Designing an antibody against a PDZ domain of NHE-RF3

How does an antibody cover a surface where greasy side chains lie among charged and polar ones? It must shield the first kind from water while offering the second kind partners. That is the problem at this site on a PDZ domain of human Na(+)/H(+) exchange regulatory cofactor NHE-RF3. None of these binders has been made or tested, and all structures and binding effects are predictions.

Target: LCRLAKGENGYGFHLNAIRGLPGSFIKEVQKGGPADLAGLEDEDVIIEVNGVNVLDEPYEKVVDRIQSSGKNVTLLVCGKK

Starting antibody variable domains: VH: QVQLVQSGGGLVKPGGSLRLSCAASGFTFSDYAMSWIRQAPGKGLEWVSDISNDGSFTEYADFVKGRLTISRDNVKNSMYLHMNSLRVEDTAVYYCARGLIALEVWGQGTLVTVSA VL: EIVMTQSPGTLSLSPGETATLSCRASQMLSKAFFAWYQQRRGQAPRLLIYGASIRATDTPDRFRGSGSGTDFILTISRLEPEDFAVYYCQYGSSSTRTFGQGTKLEIK

Folding the sequences together gives this model.
């Protein structure tokens, strides 16, 4: 469970998905940015955004939930293990 | 409220055809992949088929390949399972469900009976 | 192809007891895509647990999911009468879509 505060350059990560495949995952975590400081790593799968299950949501909707969270977002992720 | 309402089941002879329907309401249907799951009387759940949110990807279980076709109409907020060349072993309650991984919304089930 | 094997097939217990249901996969799974479902007699299945351990909306906290890799466990503490039902594990990814065969939890 990671709580991120938006900085001047957003949350410091990109969100990726593979078209036609379920799940959205973390990419390009910026060193020193909010995502890095919260412990997010590349390839982490997003399970919840602000307590809402997003596993079966399309990439664009997951991005919208994150961007619409105002100054803070809470992500639940699942890493490699 | 969020729901899936099914229709289109019934009794059919082996070799026959049916079309099952699943109508969605209470959510943006075109945002979600959809699944069909079946359950033979007294048996467990068995995945049948699924379709991506825009319809561009479909998958089928091996036991139905070539006989069943999944489709969706995002204008009518509905998903369909077109069933052909039905066999007695296809007798089951068929459920539609929203999603692929975490199936939070299920239809009420539609009984398909294939009997001579 | 991934095969999911649940054990036991039937578990007979009394209200108030703790049930332990197992699901074993034929190969390593990502926890992110593992789920548990409950099906009461005459009803559609209901999502209980997703992400292997996260309770779905309205899932009582006496339901706990755990495990990783090939071995997953659903634990139901202080069984209530409504908990006597059939439970299914499920793994759903773009390349794998399968349910276990079910565990029936019945009243002793």
């Amino acid at each position: 469970l990671c709580r991120l505060a938006k900085g001047e350059n957003g949350y410091g990560f990109h969100l990726n998905a593979i078209r036609g495949l379920p799940g959205s995952f973390i990419k390009e975590v910026q060193k020193g940015g909010p995502a890095d400081l919260a412990g997010l790593e590349d390839e982490d799968v997003i399970i919840e955004v602000n307590g809402v299950n997003v596993l079966d949501e399309p990439y664009e909707k997951v991005v919208d939930r994150i961007q619409s969270s105002g100054k803070n977002v809470t992500l639940l992720v699942c890493g490699k293990k | 409220q969020v729901q899936l309402v099914q229709s289109g089941g019934g009794l059919v002879k082996p070799g026959g055809s049916l079309r099952l329907s699943c109508a969605a309401s209470g959510f943006t249907f075109s945002d979600y992949a959809m699944s069909w799951i079946r359950q033979a009387p007294g048996k467990g759940l068995e995945w049948v088929s699924d379709i991506s949110n825009d319809g561009s990807f479909t998958e089928y279980a091996d036991f139905v390949k070539g006989r069943l076709t999944i489709s969706r109409d995002n204008v009518k907020n509905s998903m369909y399972l077109h069933m052909n060349s039905l066999r007695v072993e296809d007798t089951a309650v068929y459920y539609c469900a929203r999603g692929l991984i975490a199936l939070e919304v299920w239809g009420q089930g539609t009984l398909v009976t294939v009997s001579a | 192809e991934i095969v999911m094997t649940q054990s036991p097939g039937t578990l007979s217990l009394s209200p108030g007891e703790t049930a332990t249901l197992s699901c074993r996969a034929s190969q390593m799974l990502s926890k992110a895509f593992f789920a548990w479902y409950q099906q009461r007699r005459g009803q559609a299945p209901r999502l209980l647990i997703y992400g292997a351990s996260i309770r779905a909306t309205d899932t009582p906290d006496r339901f706990r999911g755990s495990g990783s890799g090939t071995d997953f466990i659903l634990t139901i503490s202080r069984l209530e009468p409504e908990d006597f039902a059939v439970y299914y594990c499920q793994y759903g990814s773009s390349s794998t879509r399968t349910f276990g065969q079910g565990t029936k939890l019945e009243i002793k």

Numbering is sequential along each chain. Initially, the third heavy-chain loop rests on target P22 and L55 and hydrogen-bonds through its backbone to D56, while the light chain covers target strand residues V45, I47, L76 and C78. Each step alters the incumbent, the best design so far, and is judged against it.

Q: Could you tell me whether light-chain G to A at position 92 is likely to hurt the interaction?

A: No, it is predicted to help, and this becomes the incumbent. In the third light-chain loop, glycine has no steady target contact, whereas alanine grazes L21. Heavy-chain L100 and I101 now meet target L21, and light-chain F33 trades target L55 for I18, though other contacts with G20 and L21 lapse. The benefit may come from resettling neighbouring loops.

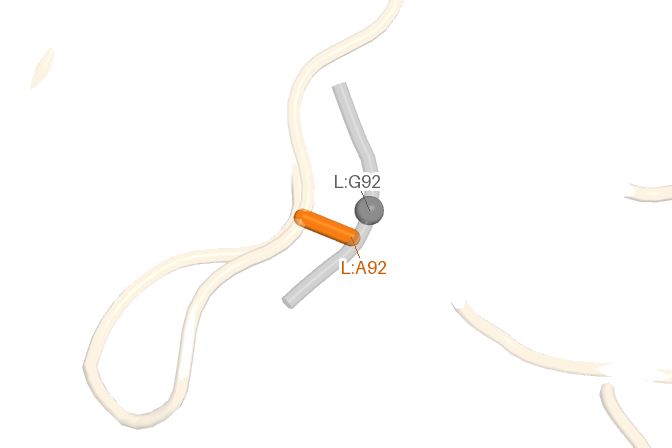
Light-chain G to A at position 92, with old in gray and new in orange; target residues, blue in other close-ups, are too distant to draw. These views use one predicted model apiece and draw its polar contacts as dashes; the discussion ignores those that don't recur across predictions.

Q: Take heavy-chain N to H at position 53 and F to A at position 57, with light-chain S to Q at position 30. Favourable or unfavourable?

A: Favourable, by prediction, and all three are carried forward. In the second heavy-chain loop, H53 rests against target P58, which asparagine only brushes, while position 57 has no steady contact either way. Light-chain Q30 newly skims target V45, C78 and G79. Longer reach may help, but no substitution can be credited separately.

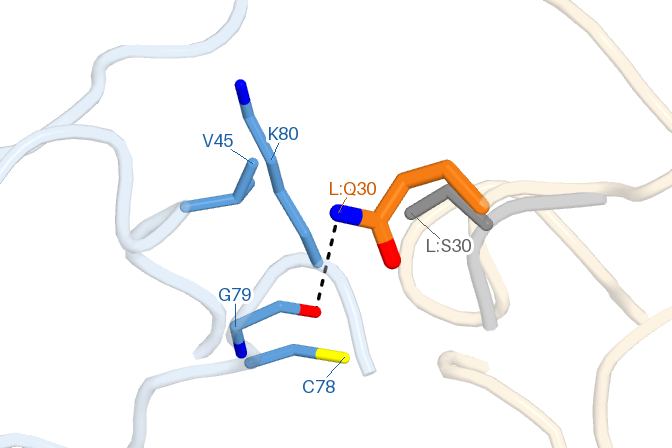
Light-chain S to Q at position 30, with target V45, C78, G79 and K80.

Q: Which way does affinity move with heavy-chain D to Y at position 31 and Y to H at position 32, plus light-chain S to G at position 93?

A: Downward, as modelled, so the incumbent stays. The first heavy-chain loop loses both D31's salt bridge to target K61 and Y32's contact with D56; the new Y31 merely brushes D56 and P58. Light-chain position 93 grazes target L21 as before. The missing charge pair is a plausible cause, though it is not isolated.

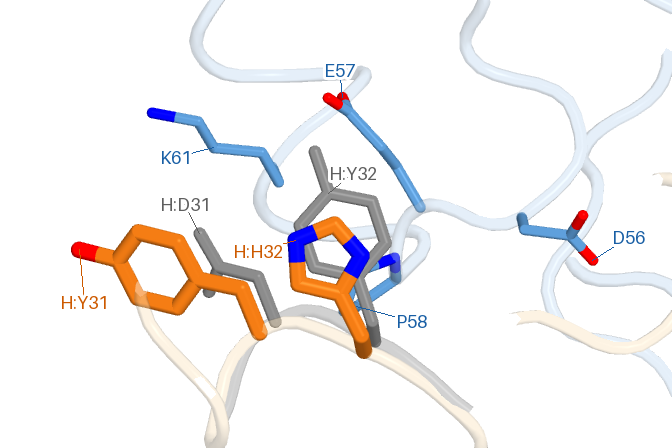
Heavy-chain D to Y at position 31 and Y to H at position 32, with target D56, E57, P58 and K61.

Q: If we introduce light-chain Y to H at position 50, should the binder improve?

A: No, expect a large decline. This framework tyrosine lies against target I47 and N53 and hydrogen-bonds to E48. Histidine offers only a hydrogen bond to N53. Its smaller ring probably cannot cover the hydrophobic surface and also reach the acid.

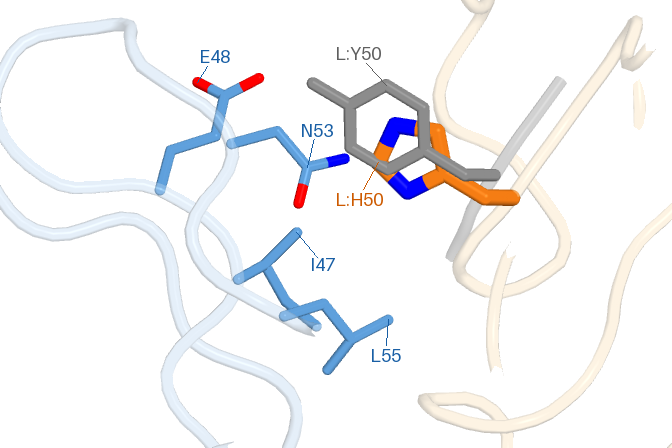
Light-chain Y to H at position 50, with target I47, E48, N53 and L55.

Q: Light-chain F to L at position 33 would impair recognition. True?

A: True, predicted recognition suffers greatly. From the first light-chain loop, phenylalanine spans target I18, L21 and V45, while leucine only grazes P22. Hydrophobicity alone seems insufficient without the breadth of the ring.

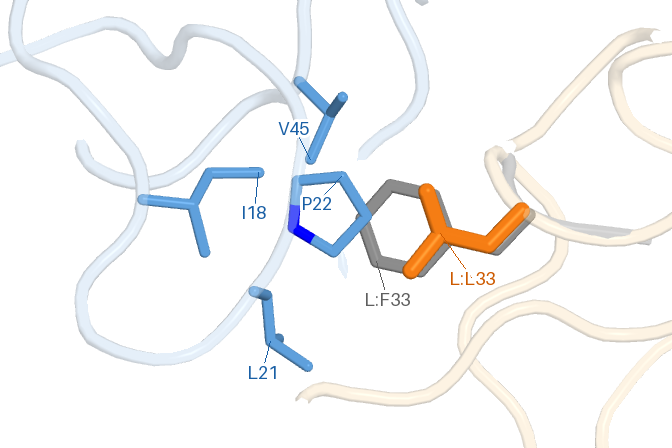
Light-chain F to L at position 33, with target I18, L21, P22 and V45.

Q: Would you say light-chain F to M at position 33 is likely to hurt the interaction?

A: Yes, the predicted harm is large. Methionine settles against target P22 but misses the ring's partners, and heavy-chain L100 loses its contacts with target L21 and P22. A flexible chain apparently replaces the flat ring no better than a branched one.

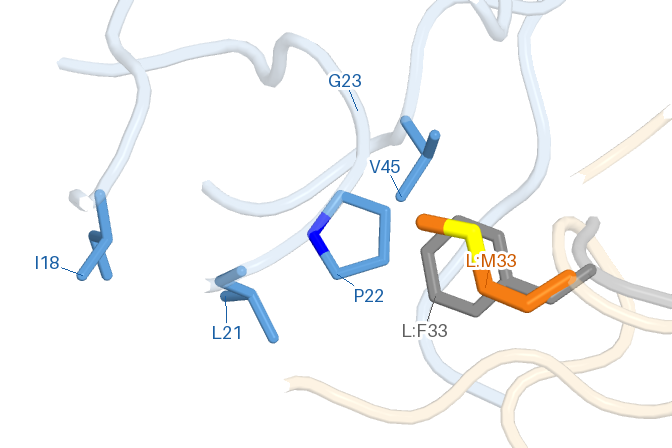
Light-chain F to M at position 33, with target I18, L21, P22 and V45.

Q: Is heavy-chain I to M at position 101 favourable or unfavourable for binding?

A: Unfavourable in the prediction. Methionine keeps the contacts with target L21, P22 and L55 and the backbone bond to D56, so its own contacts do not explain the decline. The cost may be indirect, since heavy-chain L100 slips off target L21 and P22, and light-chain A32 off I47.

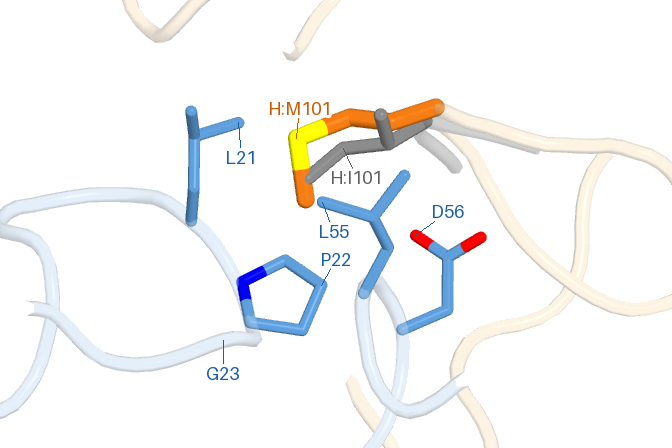
Heavy-chain I to M at position 101, with target L21, P22, L55 and D56.

Q: Where does affinity go with heavy-chain G to M at position 99 and L to Y at position 100?

A: Steeply downward, by prediction. In the incumbent, G99 just reaches target D56, while L100 touches L21 and P22 and bonds through its backbone to D56. The variant cannot be placed reliably, so its contacts are unknown. Bulk at either position may crowd the loop.

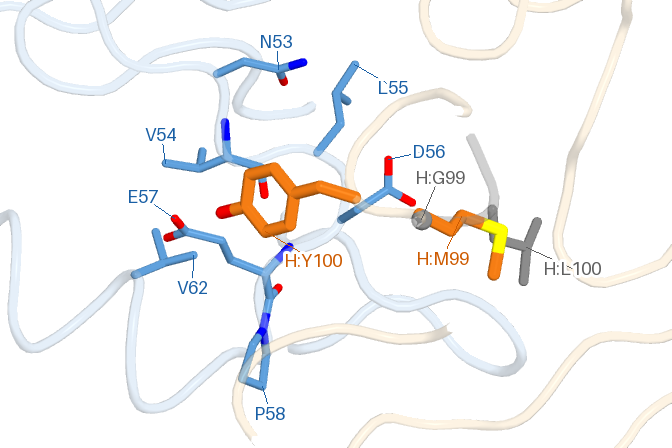
Heavy-chain G to M at position 99 and L to Y at position 100, overlaid on the incumbent's pose, with target N53 through P58 and V62.

Q: Should we expect improvement from heavy-chain G to Y at position 99 and A to R at position 102, with light-chain S to D at position 94?

A: No, expect a severe decline. Beforehand, heavy-chain G99 and A102 sit by target D56, the latter making a backbone hydrogen bond, and light-chain S94 skims R19, G20 and L21. Afterward there is no trustworthy bound arrangement, and this step cannot apportion blame.

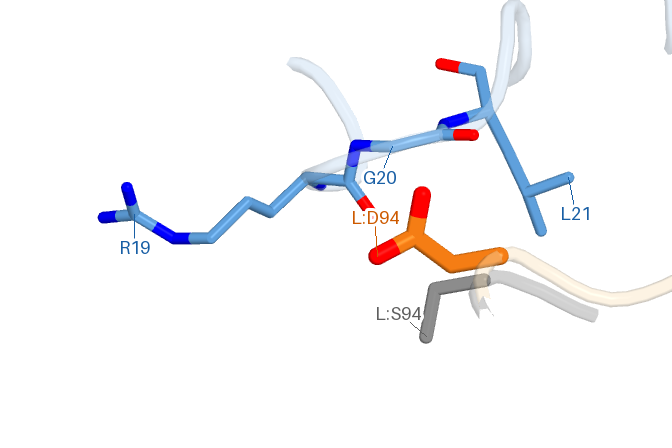
Light-chain S to D at position 94, overlaid on the incumbent's pose, with target R19, G20 and L21.

Q: Light-chain A to Y at position 32 would impair recognition. True?

A: True, and the computed loss is large. Alanine's methyl group nestles among target V45, I47 and C78. With tyrosine, the antibody's placement becomes uncertain, suggesting that this spot has no room for a ring.

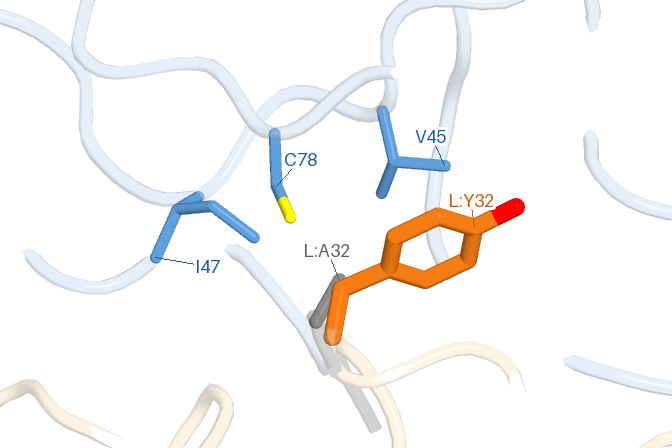
Light-chain A to Y at position 32, with target V45, I47 and C78.

Q: Could you say whether heavy-chain I to A at position 101 is likely to hurt?

A: Yes, it is predicted to hurt badly. The backbone bond to target D56 survives, but this residue's contacts with L21, P22 and L55 disappear. Alanine is presumably too short to engage that surface.

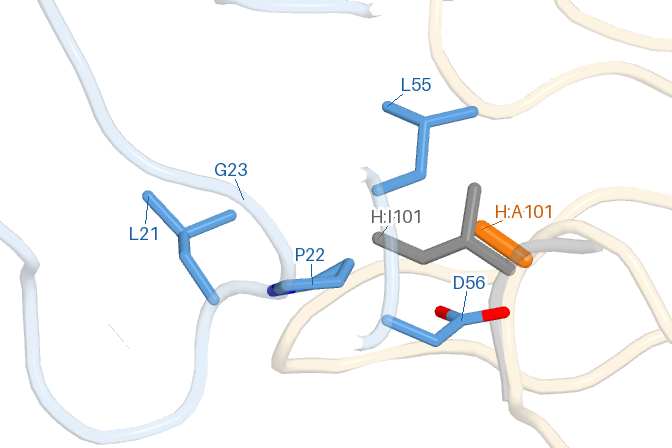
Heavy-chain I to A at position 101, with target L21, P22, L55 and D56.

Q: Is heavy-chain G to Y at position 99, on its own, favourable or unfavourable?

A: Strongly unfavourable, as modelled. Glycine's light touch on target D56 gives way to a complex too uncertain to interpret. The loop may need glycine's small size or backbone freedom. This substitution could account for the earlier decline that includes it, without clearing its companions.

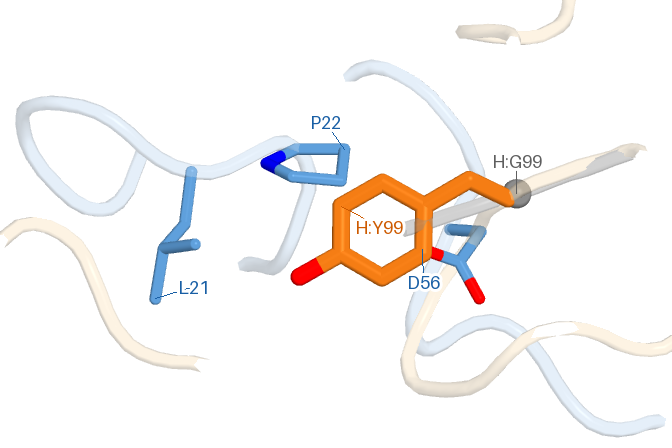
Heavy-chain G to Y at position 99, overlaid on the incumbent's pose, with target L21, P22 and D56.

Q: Which way does affinity move with heavy-chain L to Q at position 100, plus light-chain A to Y at position 32 and S to D at position 94?

A: Far downward, in the prediction. The original residues face target L21 and P22, the strand patch around V45, and the loop around G20, respectively. No dependable placement emerges for their replacements. Light-chain Y32 is already very damaging alone, so we learn little about the other two.

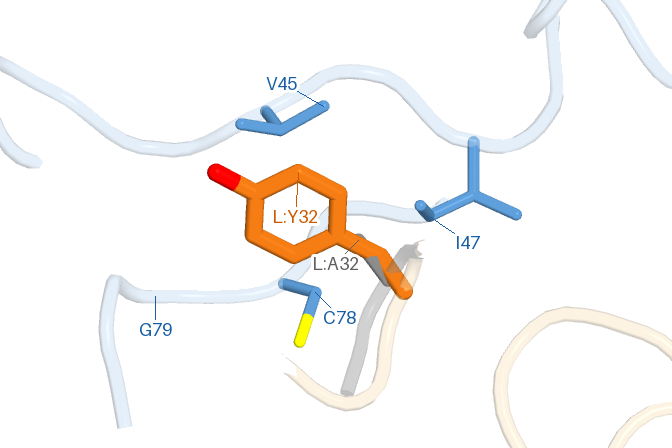
Light-chain A to Y at position 32, with target V45, I47, C78 and G79.

Q: If we introduce heavy-chain I to R at position 101 and A to S at position 102, should the binder improve?

A: Yes, improvement is expected, and this becomes the incumbent. Arginine gives up isoleucine's hydrophobic contacts but hydrogen-bonds to the backbone of target P22. Serine adds hydrogen bonds to target N53 and D56, and both positions keep their backbone bonds to D56. Heavy-chain A33 and A57 gain target P22 and G20, respectively, while some contacts elsewhere fade. The new polar bonds may repay the lost packing, compensation that methionine and alanine at position 101 do not bring. Neither substitution is tried alone, so the credit belongs to the pair.

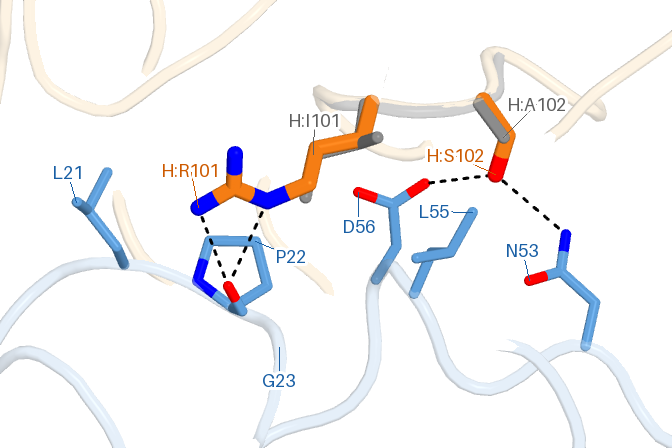
Heavy-chain I to R at position 101 and A to S at position 102, with target L21, P22, N53, L55 and D56.

Q: Light-chain I to L at position 54 would impair recognition. True?

A: Not true; predicted recognition stays about level, and the incumbent keeps isoleucine. From the second light-chain loop, either isomer lies against target I47 and L76, which seem tolerant of the shifted branch.

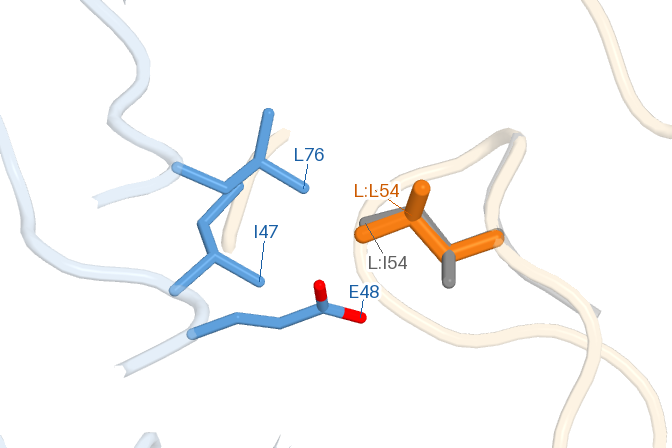
Light-chain I to L at position 54, with target I47, E48 and L76.

The overall best design carries heavy-chain H53, A57, R101 and S102 with light-chain Q30 and A92. It is predicted to be far better than the start, and its interface is modelled with confidence.

Final design: VH: QVQLVQSGGGLVKPGGSLRLSCAASGFTFSDYAMSWIRQAPGKGLEWVSDISHDGSATEYADFVKGRLTISRDNVKNSMYLHMNSLRVEDTAVYYCARGLRSLEVWGQGTLVTVSA VL: EIVMTQSPGTLSLSPGETATLSCRASQMLQKAFFAWYQQRRGQAPRLLIYGASIRATDTPDRFRGSGSGTDFILTISRLEPEDFAVYYCQYASSSTRTFGQGTKLEIK

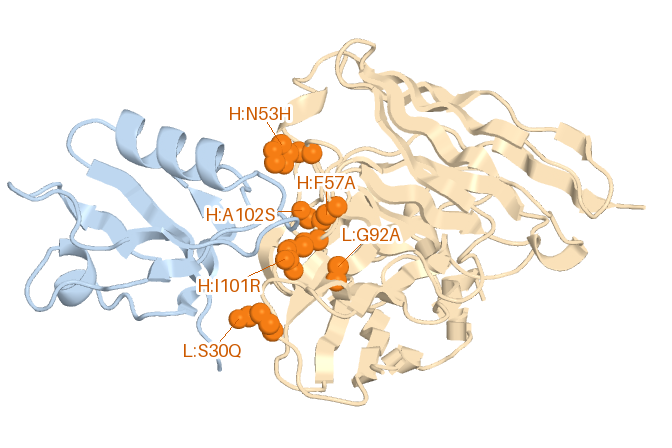
The whole final complex, with the target pale blue, the binder pale orange and side chains that differ from the start as orange spheres.

What, then, does this target want? On the light chain, the predictions favor hydrophobic side chains of fitting size: small A32 against target V45, I47 and C78, aromatic F33 against V45 and L55, and Y50 covering I47 while bonding to E48. Alanine is preferred to glycine at position 92, and isoleucine or leucine serves at 54. Light-chain Q30 and heavy-chain H53 and A57 are supported only as a group.

On the heavy chain, they favor a third loop whose backbone holds target D56, with glycine at 99, L100 against target P22, and R101 and S102 together supplying hydrogen bonds to P22, N53 and D56. Acidic D31 opposite target K61 also looks worth keeping, along with its neighbour Y32. The predictions argue against bulk at heavy-chain 99 or light-chain 32, against alanine or methionine at heavy-chain 101, and against trading light-chain F33 for an aliphatic side chain or Y50 for histidine.